The target is a helix-turn-helix transcriptional regulator from Alphaproteobacteria.

Target sequence: MLTPALSRAARALLDWSQEQLAEASHLGLSTVRDFERGRRVPSHNNLAGIERALRDAGIDFTPENGGGAGVRFRVRADGAQGEH

Starting nanobody, numbered sequentially along the chain: QVQLQESGGGLVQAGGSLRLSCTTSGFVSSIKMVSWFRQAPGEEREFVGAILLRSGSTYYADSVKGRFTISRDNAKNTFYLQMNSLKTEDTAVYYCAAALIVTGIFDLPERWDYWGQGTQVTVSS

Predicted complex (target, then binder):
């Protein structure tokens, strides 16, 4: 589940502004800003849109397995993008 | 408006080392990532490695990981590819490229906005 902290971390990896994320997600800036500040929970569809935009830009979200959830660039077997 | 110039290519024996340079000019403040690609005759350009300018983080293709290192000289707007333990398979024209927007999709040449002209690296057995 995408959280405000994961969204901020993903943007930091991409060096994206909130405006760039909003544009990629087809959302208003205030929607992304309020989500990342923890002031408002976006709709299921809006949250999925933010996550999809980040994944399409090469972000992979690692599941929470006792070590906490995380973000990274997607990696394939050859060290390039892409992960299962 | 960004220009890239590679240098340092040449002939080297297998097992040897070579350092390539990529000098950036023009509107260099807009650059967010720099990469190296290579192309052997009759093949598509292959991703070698990249550096993200803000974080300094580096990423490498598996075929070069542990042998090649990317570094930066901020004072000279220059990026280096240090190539160690060279193999005949490393023979190619090496290109540097720059991107104005960071993505994690390094290996698609169309994701890179500016390209140098290339420098030949030939590794003899």
């Amino acid at each position: 589940m995408l959280t405000p902290a994961l969204s901020r971390a993903a943007r930091a990896l991409l060096d994206w502004s909130q405006e760039q994320l909003a544009e990629a997600s087809h959302l208003g800036l205030s929607t992304v800003r309020d989500f990342e500040r923890g002031r408002r929970v976006p709709s299921h569809n809006n949250l999925a849109g933010i996550e999809r935009a980040l994944r399409d830009a090469g972000i992979d979200f690692t599941p929470e397995n006792g070590g906490g959830a995380g973000v990274r660039f997607r990696v394939r077997a050859d060290g390039a993008q892409g992960e299962h | 408006q960004v220009q890239l110039q590679e240098s340092g290519g040449g002939l080297v024996q297998a097992g040897g080392s070579l350092r390539l340079s990529c000098t950036t000019s023009g509107f260099v403040s807009s650059i967010k990532m720099v990469s190296w690609f290579r192309q052997a005759p009759g093949e598509e350009r292959e991703f070698v490695g990249a550096i993200l300018l803000r974080s300094g983080s580096t990423y490498y293709a598996d075929s070069v990981k542990g042998r090649f290192t990317i570094s930066r000289d901020n004072a000279k707007n220059t990026f280096y590819l240090q190539m160690n333990s060279l193999k005949t398979e490393d023979t190619a024209v090496y290109y540097c490229a720059a991107a104005l927007i960071v993505t994690g999709i390094f290996d698609l040449p169309e994701r890179w906005d500016y390209w140098g002209q290339g420098t030949q690296v030939t590794v003899s057995s």

All structures and binding effects described here are computed, and none is measured in the laboratory.

## Trial 1: V102F

With V102F in the binder's CDR3, predicted affinity falls. Phenylalanine offers a larger hydrophobic surface than valine, but neither design is placed reliably on the target, so contacts cannot explain the result. The starting design remains the running best.

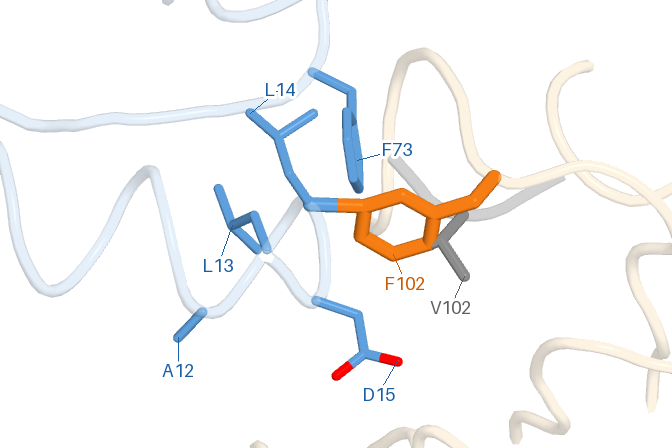
V102F near target Ala12, Leu13, Leu14, Asp15 and Phe73, with the old binder laid onto the new pose (old side chain gray, new one orange, target residues blue). Dashes in these pictures mark polar contacts in a single prediction; the text counts only contacts that most of the models share.

## Trial 2: M33A+V102F

Pairing M33A in CDR1 with V102F makes the nanobody far more likely to bind, by the model, and both substitutions are carried forward. A defined interface appears, with Phe102 resting against target Leu14 and Phe73 and its backbone hydrogen-bonded to target Trp16. Ala33 makes no lasting target contact, yet it is the only difference from trial 1. Removing the long methionine may give the loops room to present the ring.

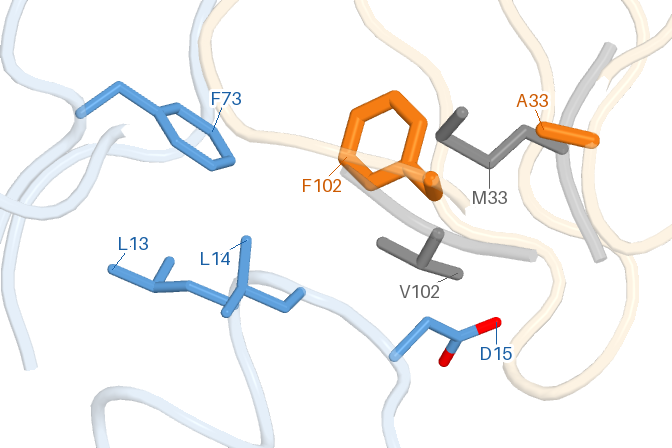
M33A+V102F, with target Leu13, Leu14, Asp15 and Phe73.

## Trial 3: S55N+T58N

S55N+T58N places two asparagines in CDR2, and predicted affinity falls sharply. Ser55 hydrogen-bonds to target Asp15 through both backbone and hydroxyl, whereas Thr58 has no persistent partner. The variant has no dependable placement, plausibly because the Asp15 bonds are disturbed, although either substitution could contribute.

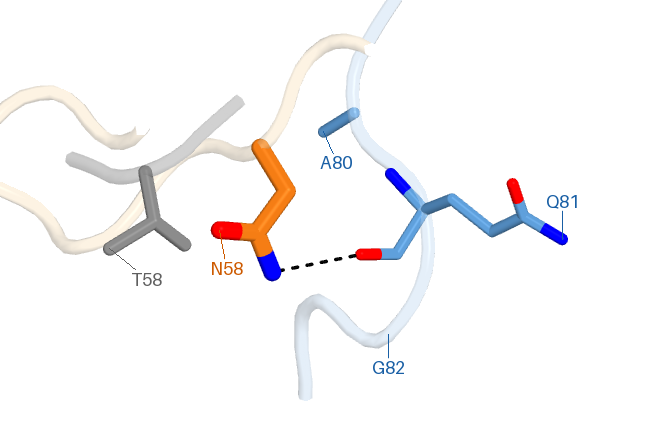
T58N, with target Ala80, Gln81 and Gly82.

## Trial 4: R54G+G104E

R54G+G104E, spanning CDR2 and CDR3, leaves the design much less likely to bind, by the model. In the running best, Arg54 lies along target Asp15 and Ser17 and hydrogen-bonds to Asp15 and Trp16, while Gly104 bonds backbone to backbone with target Ala57. The variant cannot be positioned with confidence. Glycine may loosen CDR2, and glutamate may crowd a close approach of the two chains.

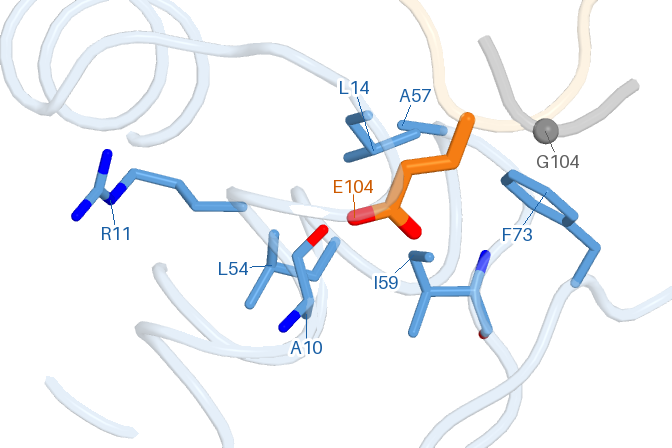
G104E laid onto the earlier design's pose, with target Ala10, Arg11, Leu14, Leu54, Ala57, Ile59 and Phe73.

## Trial 5: F102Y

F102Y adds one hydroxyl to CDR3, and predicted affinity falls steeply. Phenylalanine sits against target Leu14 and Phe73, whereas tyrosine yields no well-defined complex. This nonpolar site probably lacks either the space or a hydrogen-bonding partner for the hydroxyl.

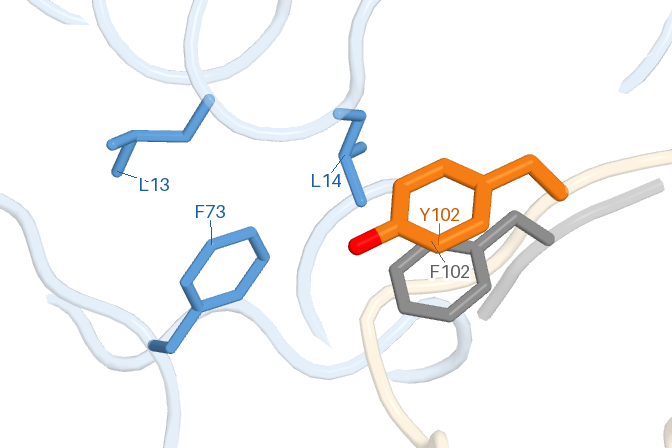
F102Y, with target Leu13, Leu14 and Phe73.

## Trial 6: S57R+I105L

With S57R+I105L, predicted affinity rises, and the variant becomes the running best. In CDR2, Ser57 has no regular contact, but the longer Arg57 just reaches target Ala12, Leu13 and His84. In CDR3, Ile105 lies against target Gly58, whereas Leu105 meets target Arg76. The binder also shifts, and the gain cannot be assigned to either substitution alone.

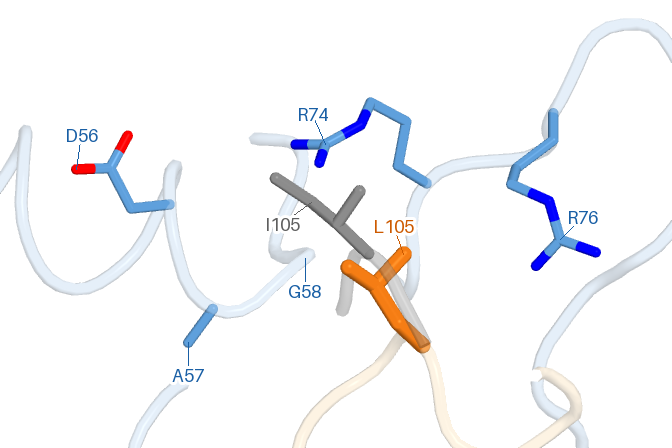
I105L, with target Asp56, Ala57, Gly58, Arg74 and Arg76.

## Trial 7: Y59R+L108F

Y59R+L108F leaves predicted affinity essentially unchanged and is not retained. In CDR2, Arg59 keeps the tyrosine's contact with target Phe73 but loses the one with His84. In CDR3, Phe108 leans on target Arg76 as the leucine does. Both positions seem tolerant, though opposing effects could be cancelling.

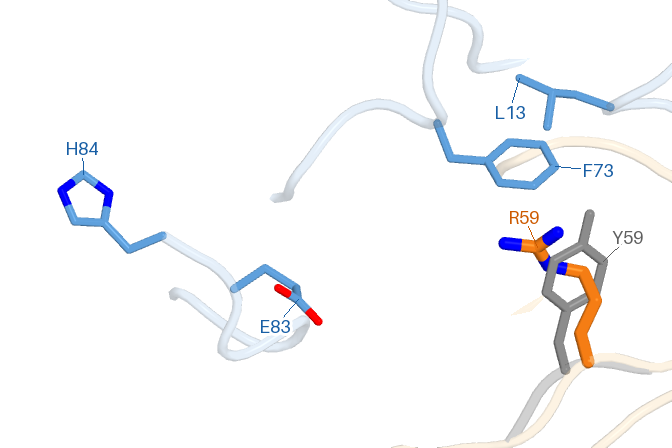
Y59R, with target Leu13, Phe73, Glu83 and His84.

## Trial 8: S55G+F102T

The S55G+F102T variant is far less likely to bind, by the model. Glycine removes the CDR2 hydroxyl that bonds to target Asp15, and small, polar threonine replaces the CDR3 ring covering target Leu14 and Phe73. No reliable arrangement remains, and either loss could be responsible.

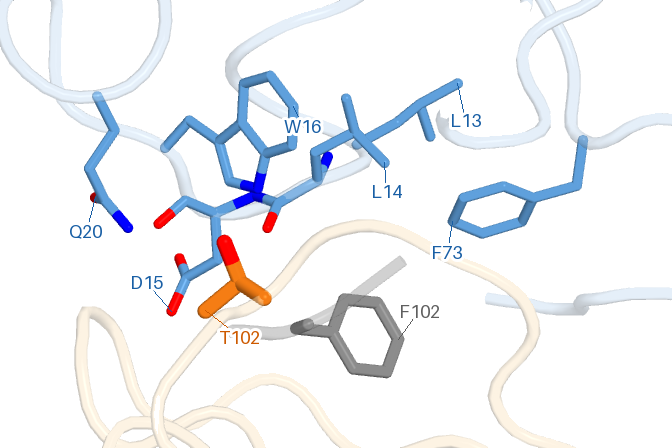
F102T laid onto the earlier design's pose, with target Leu13, Leu14, Asp15, Trp16, Gln20 and Phe73.

## Trial 9: I101G+T103I

I101G+T103I alters both CDR3 neighbours of Phe102, and predicted affinity falls greatly. Ile101 rests on target Trp16, a contact that glycine gives up, while Ile103 preserves the threonine's contact with target Ala57. Lost hydrophobic packing and a more flexible loop are the likeliest causes, though I101G is not tested alone.

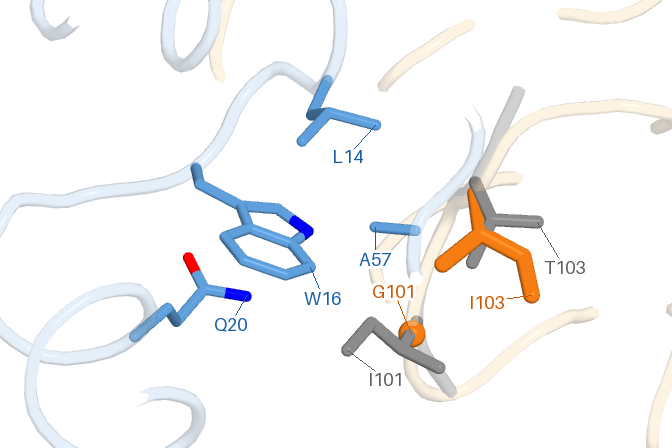
I101G+T103I, with target Leu14, Trp16, Gln20 and Ala57.

## Trial 10: F102L

F102L in CDR3 brings a large fall in predicted affinity. Leucine still touches target Leu14 and keeps the backbone bond to Trp16, but no longer reaches Phe73. The binder shifts: among other changes, its Leu52 moves from target Asp15 to Phe73, and its Arg54 trades a backbone bond to Asp15 for a salt bridge. Hydrophobicity alone appears insufficient at position 102, where a ring can span both target side chains.

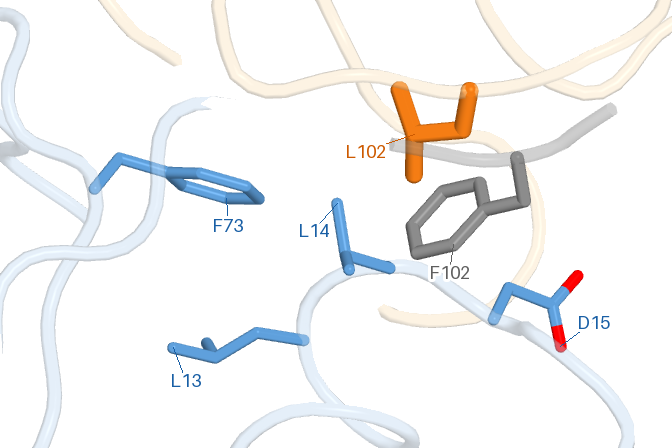
F102L, with target Leu13, Leu14, Asp15 and Phe73.

## Trial 11: R54S+L108S

With R54S+L108S, the nanobody is less likely to bind, by the model. In CDR2, Ser54 hydrogen-bonds to target Asp15 but lacks the arginine's packing against Asp15 and Ser17. In CDR3, Ser108 loses the leucine's hold on target Arg76. As the binder moves, its Ser55 releases Asp15 and its Asp107 loses a salt bridge to Arg76. New contacts with target Gly58 and Val75 apparently do not compensate.

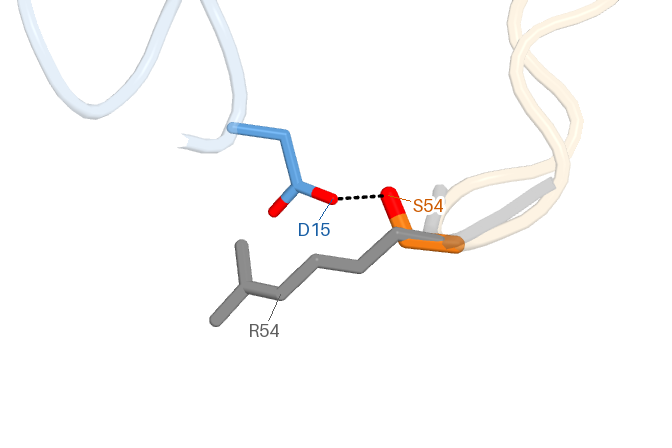
R54S and target Asp15, with the old binder laid onto the new pose.

## Trial 12: D107T

After D107T in CDR3, predicted affinity stays about level, and the running best keeps Asp107. The salt bridge to target Arg76 gives way to glancing contacts with target Val75, Arg76, Ala77 and Gly79 as the binder shifts. The ion pair seems to add little, as is common when water competes for the charges.

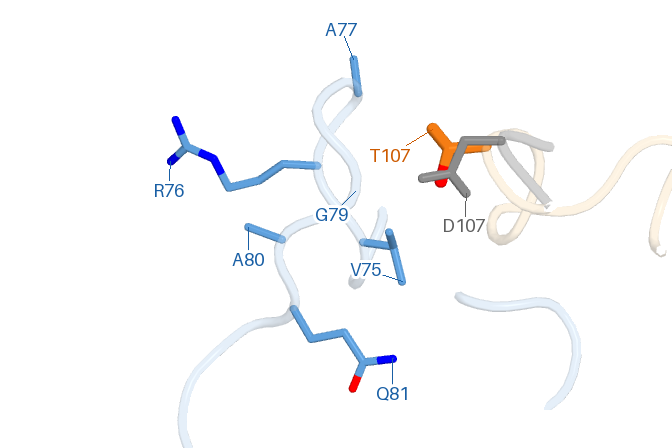
D107T, with target Val75, Arg76, Ala77, Gly79, Ala80 and Gln81.

## Trial 13: R54S+F102V

R54S+F102V gives a design much less likely to bind, by the model. It removes the arginine lying along target Asp15 and Ser17 and the ring against target Leu14 and Phe73, leaving no clear placement. The milder fall in trial 11, which also includes R54S, suggests that valine is a poor fit even with binder Ala33 present.

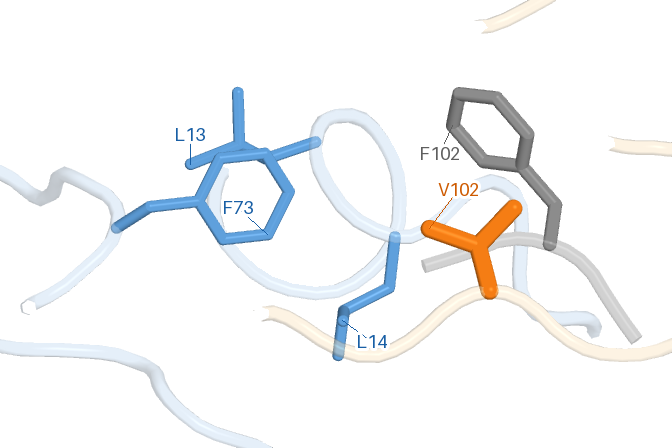
F102V, with target Leu13, Leu14 and Phe73.

## Trial 14: S55N

When S55N is made alone in CDR2, predicted affinity falls. Serine's hydrogen bonds to target Asp15 disappear, and asparagine only grazes that residue. In the shifted complex, binder Arg54 exchanges its backbone bond to Asp15 for a salt bridge, while binder Asp107 loses its bridge to target Arg76. The short serine probably lets backbone and side chain engage the carboxylate together.

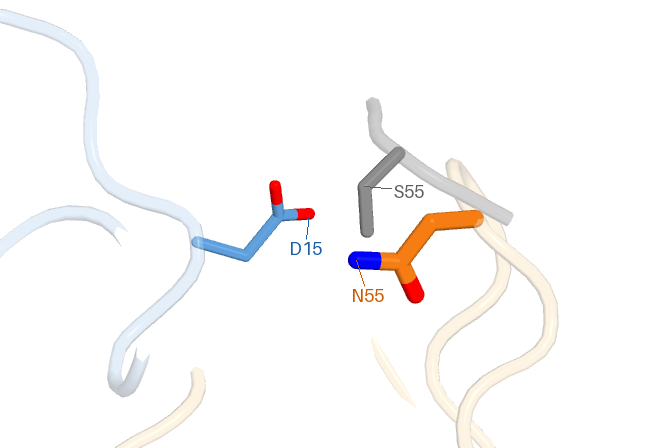
S55N, with target Asp15.

## Trial 15: S55D+D107L

With S55D+D107L, predicted affinity falls heavily, and the binder's position becomes uncertain. A negative charge replaces the CDR2 hydroxyl bonded to target Asp15, and leucine in CDR3 cannot form the salt bridge to target Arg76. Since that bridge is dispensable in trial 12, repulsion from Asp15 is the more plausible cause.

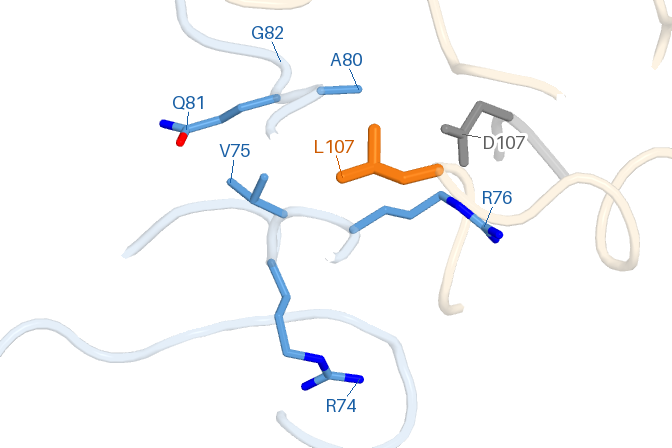
D107L, with target Arg74, Val75, Arg76, Ala80, Gln81 and Gly82.

## Trial 16: L52Y+F102I

L52Y+F102I makes the nanobody far less likely to bind, by the model. Leu52 in CDR2 sits against target Asp15, and Phe102 against target Leu14 and Phe73, but the variant has no trustworthy placement. Tyrosine may be too bulky, and isoleucine may share leucine's limited reach.

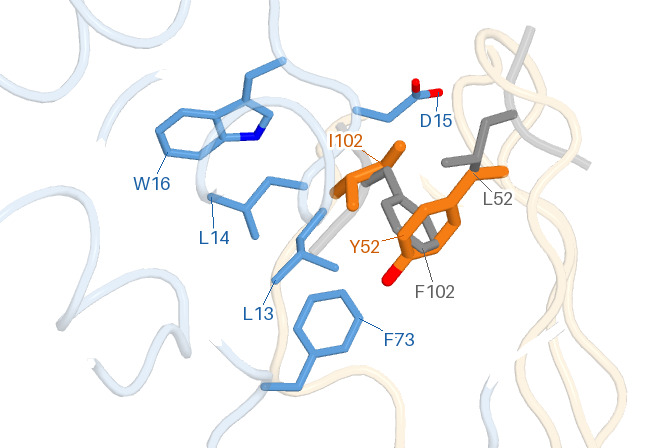
L52Y+F102I, with target Leu13, Leu14, Asp15, Trp16 and Phe73.

## Trial 17: Y59L

With Y59L in CDR2, the design is more likely to bind, by the model, and becomes the running best. Leucine keeps the tyrosine's contact with target Phe73 and gives up His84, while binder Arg57 now settles against target Leu13. Arg59 in trial 7 also drops His84, without a gain, so the benefit may come from a compact nonpolar side chain letting its neighbour fit more closely.

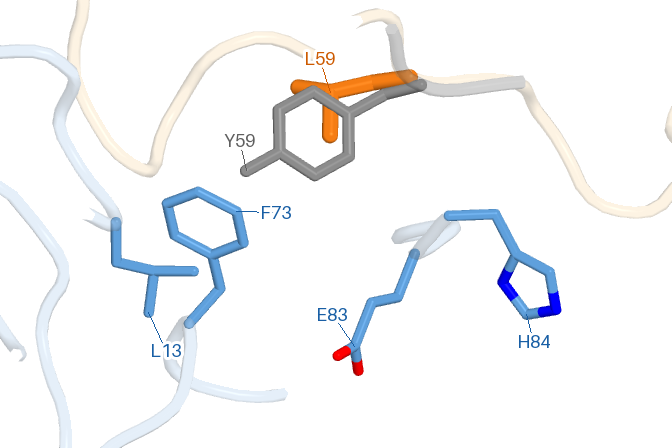
Y59L, with target Leu13, Phe73, Glu83 and His84.

## Trial 18: K32Y+L53N

K32Y+L53N changes CDR1 and CDR2, and predicted affinity falls sharply. Lys32 only brushes target Asp15 and Gln20, and Leu53 only brushes Asp15, yet the variant forms no well-defined complex. These light contacts do not explain so large an effect.

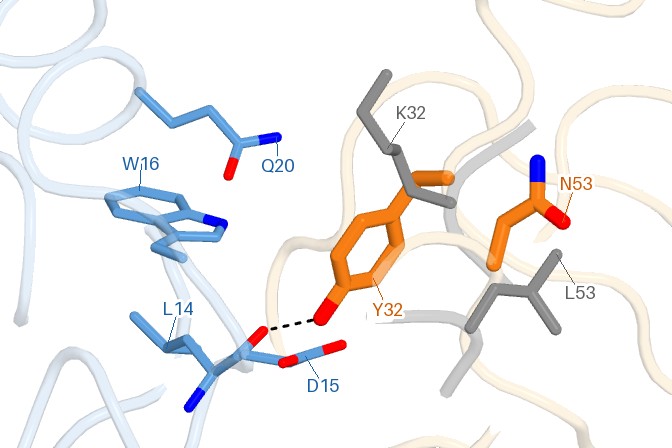
K32Y+L53N, with target Leu14, Asp15, Trp16 and Gln20.

## What the predictions favor

The best design overall comes from trial 17 and carries M33A+S57R+Y59L+V102F+I105L. Its predicted affinity is far above that of the starting nanobody, and its interface is modelled with moderate confidence.

Final sequence: QVQLQESGGGLVQAGGSLRLSCTTSGFVSSIKAVSWFRQAPGEEREFVGAILLRSGRTLYADSVKGRFTISRDNAKNTFYLQMNSLKTEDTAVYYCAAALIFTGLFDLPERWDYWGQGTQVTVSS

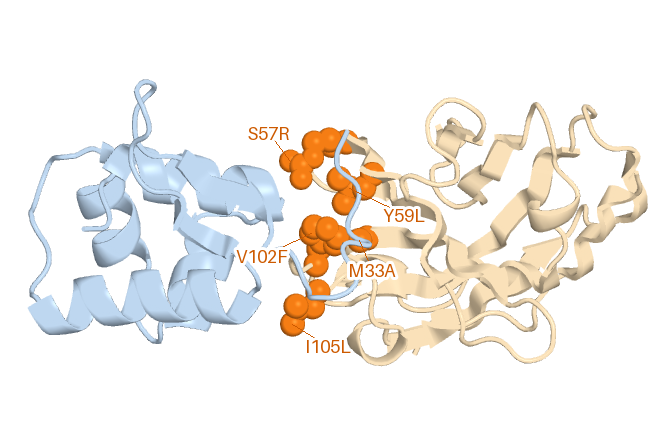
The whole final complex, with the target pale blue, the binder pale orange and side chains that differ from the start as orange spheres.

The predictions favor a hydrophobic CDR3 centred on Phe102, which spans target Leu14 and Phe73, accompanied by a small alanine at binder position 33. Around the ring, binder Ile101 covers target Trp16, Thr103 and Gly104 meet target Ala57, and Phe106 lies against target Phe73 and Gln81.

In CDR2, they favor Ser55 as a short hydrogen-bond donor to target Asp15, supported by the packing of Leu52 and Arg54. A compact Leu59 suits target Phe73, while the long Arg57 reaches the backbone of target Ala12 and Leu13. Binder positions 107 and 108 appear more permissive, accepting threonine and phenylalanine respectively.

The clearest choices to avoid are tyrosine or leucine at binder position 102 and asparagine at 55, each of which lowers predicted affinity alone. Paired substitutions argue, less directly, against other small residues at 102, glycine or aspartate at 55, shortening Arg54 or Ile101, enlarging Leu52 or Gly104, and combining Tyr32 with Asn53.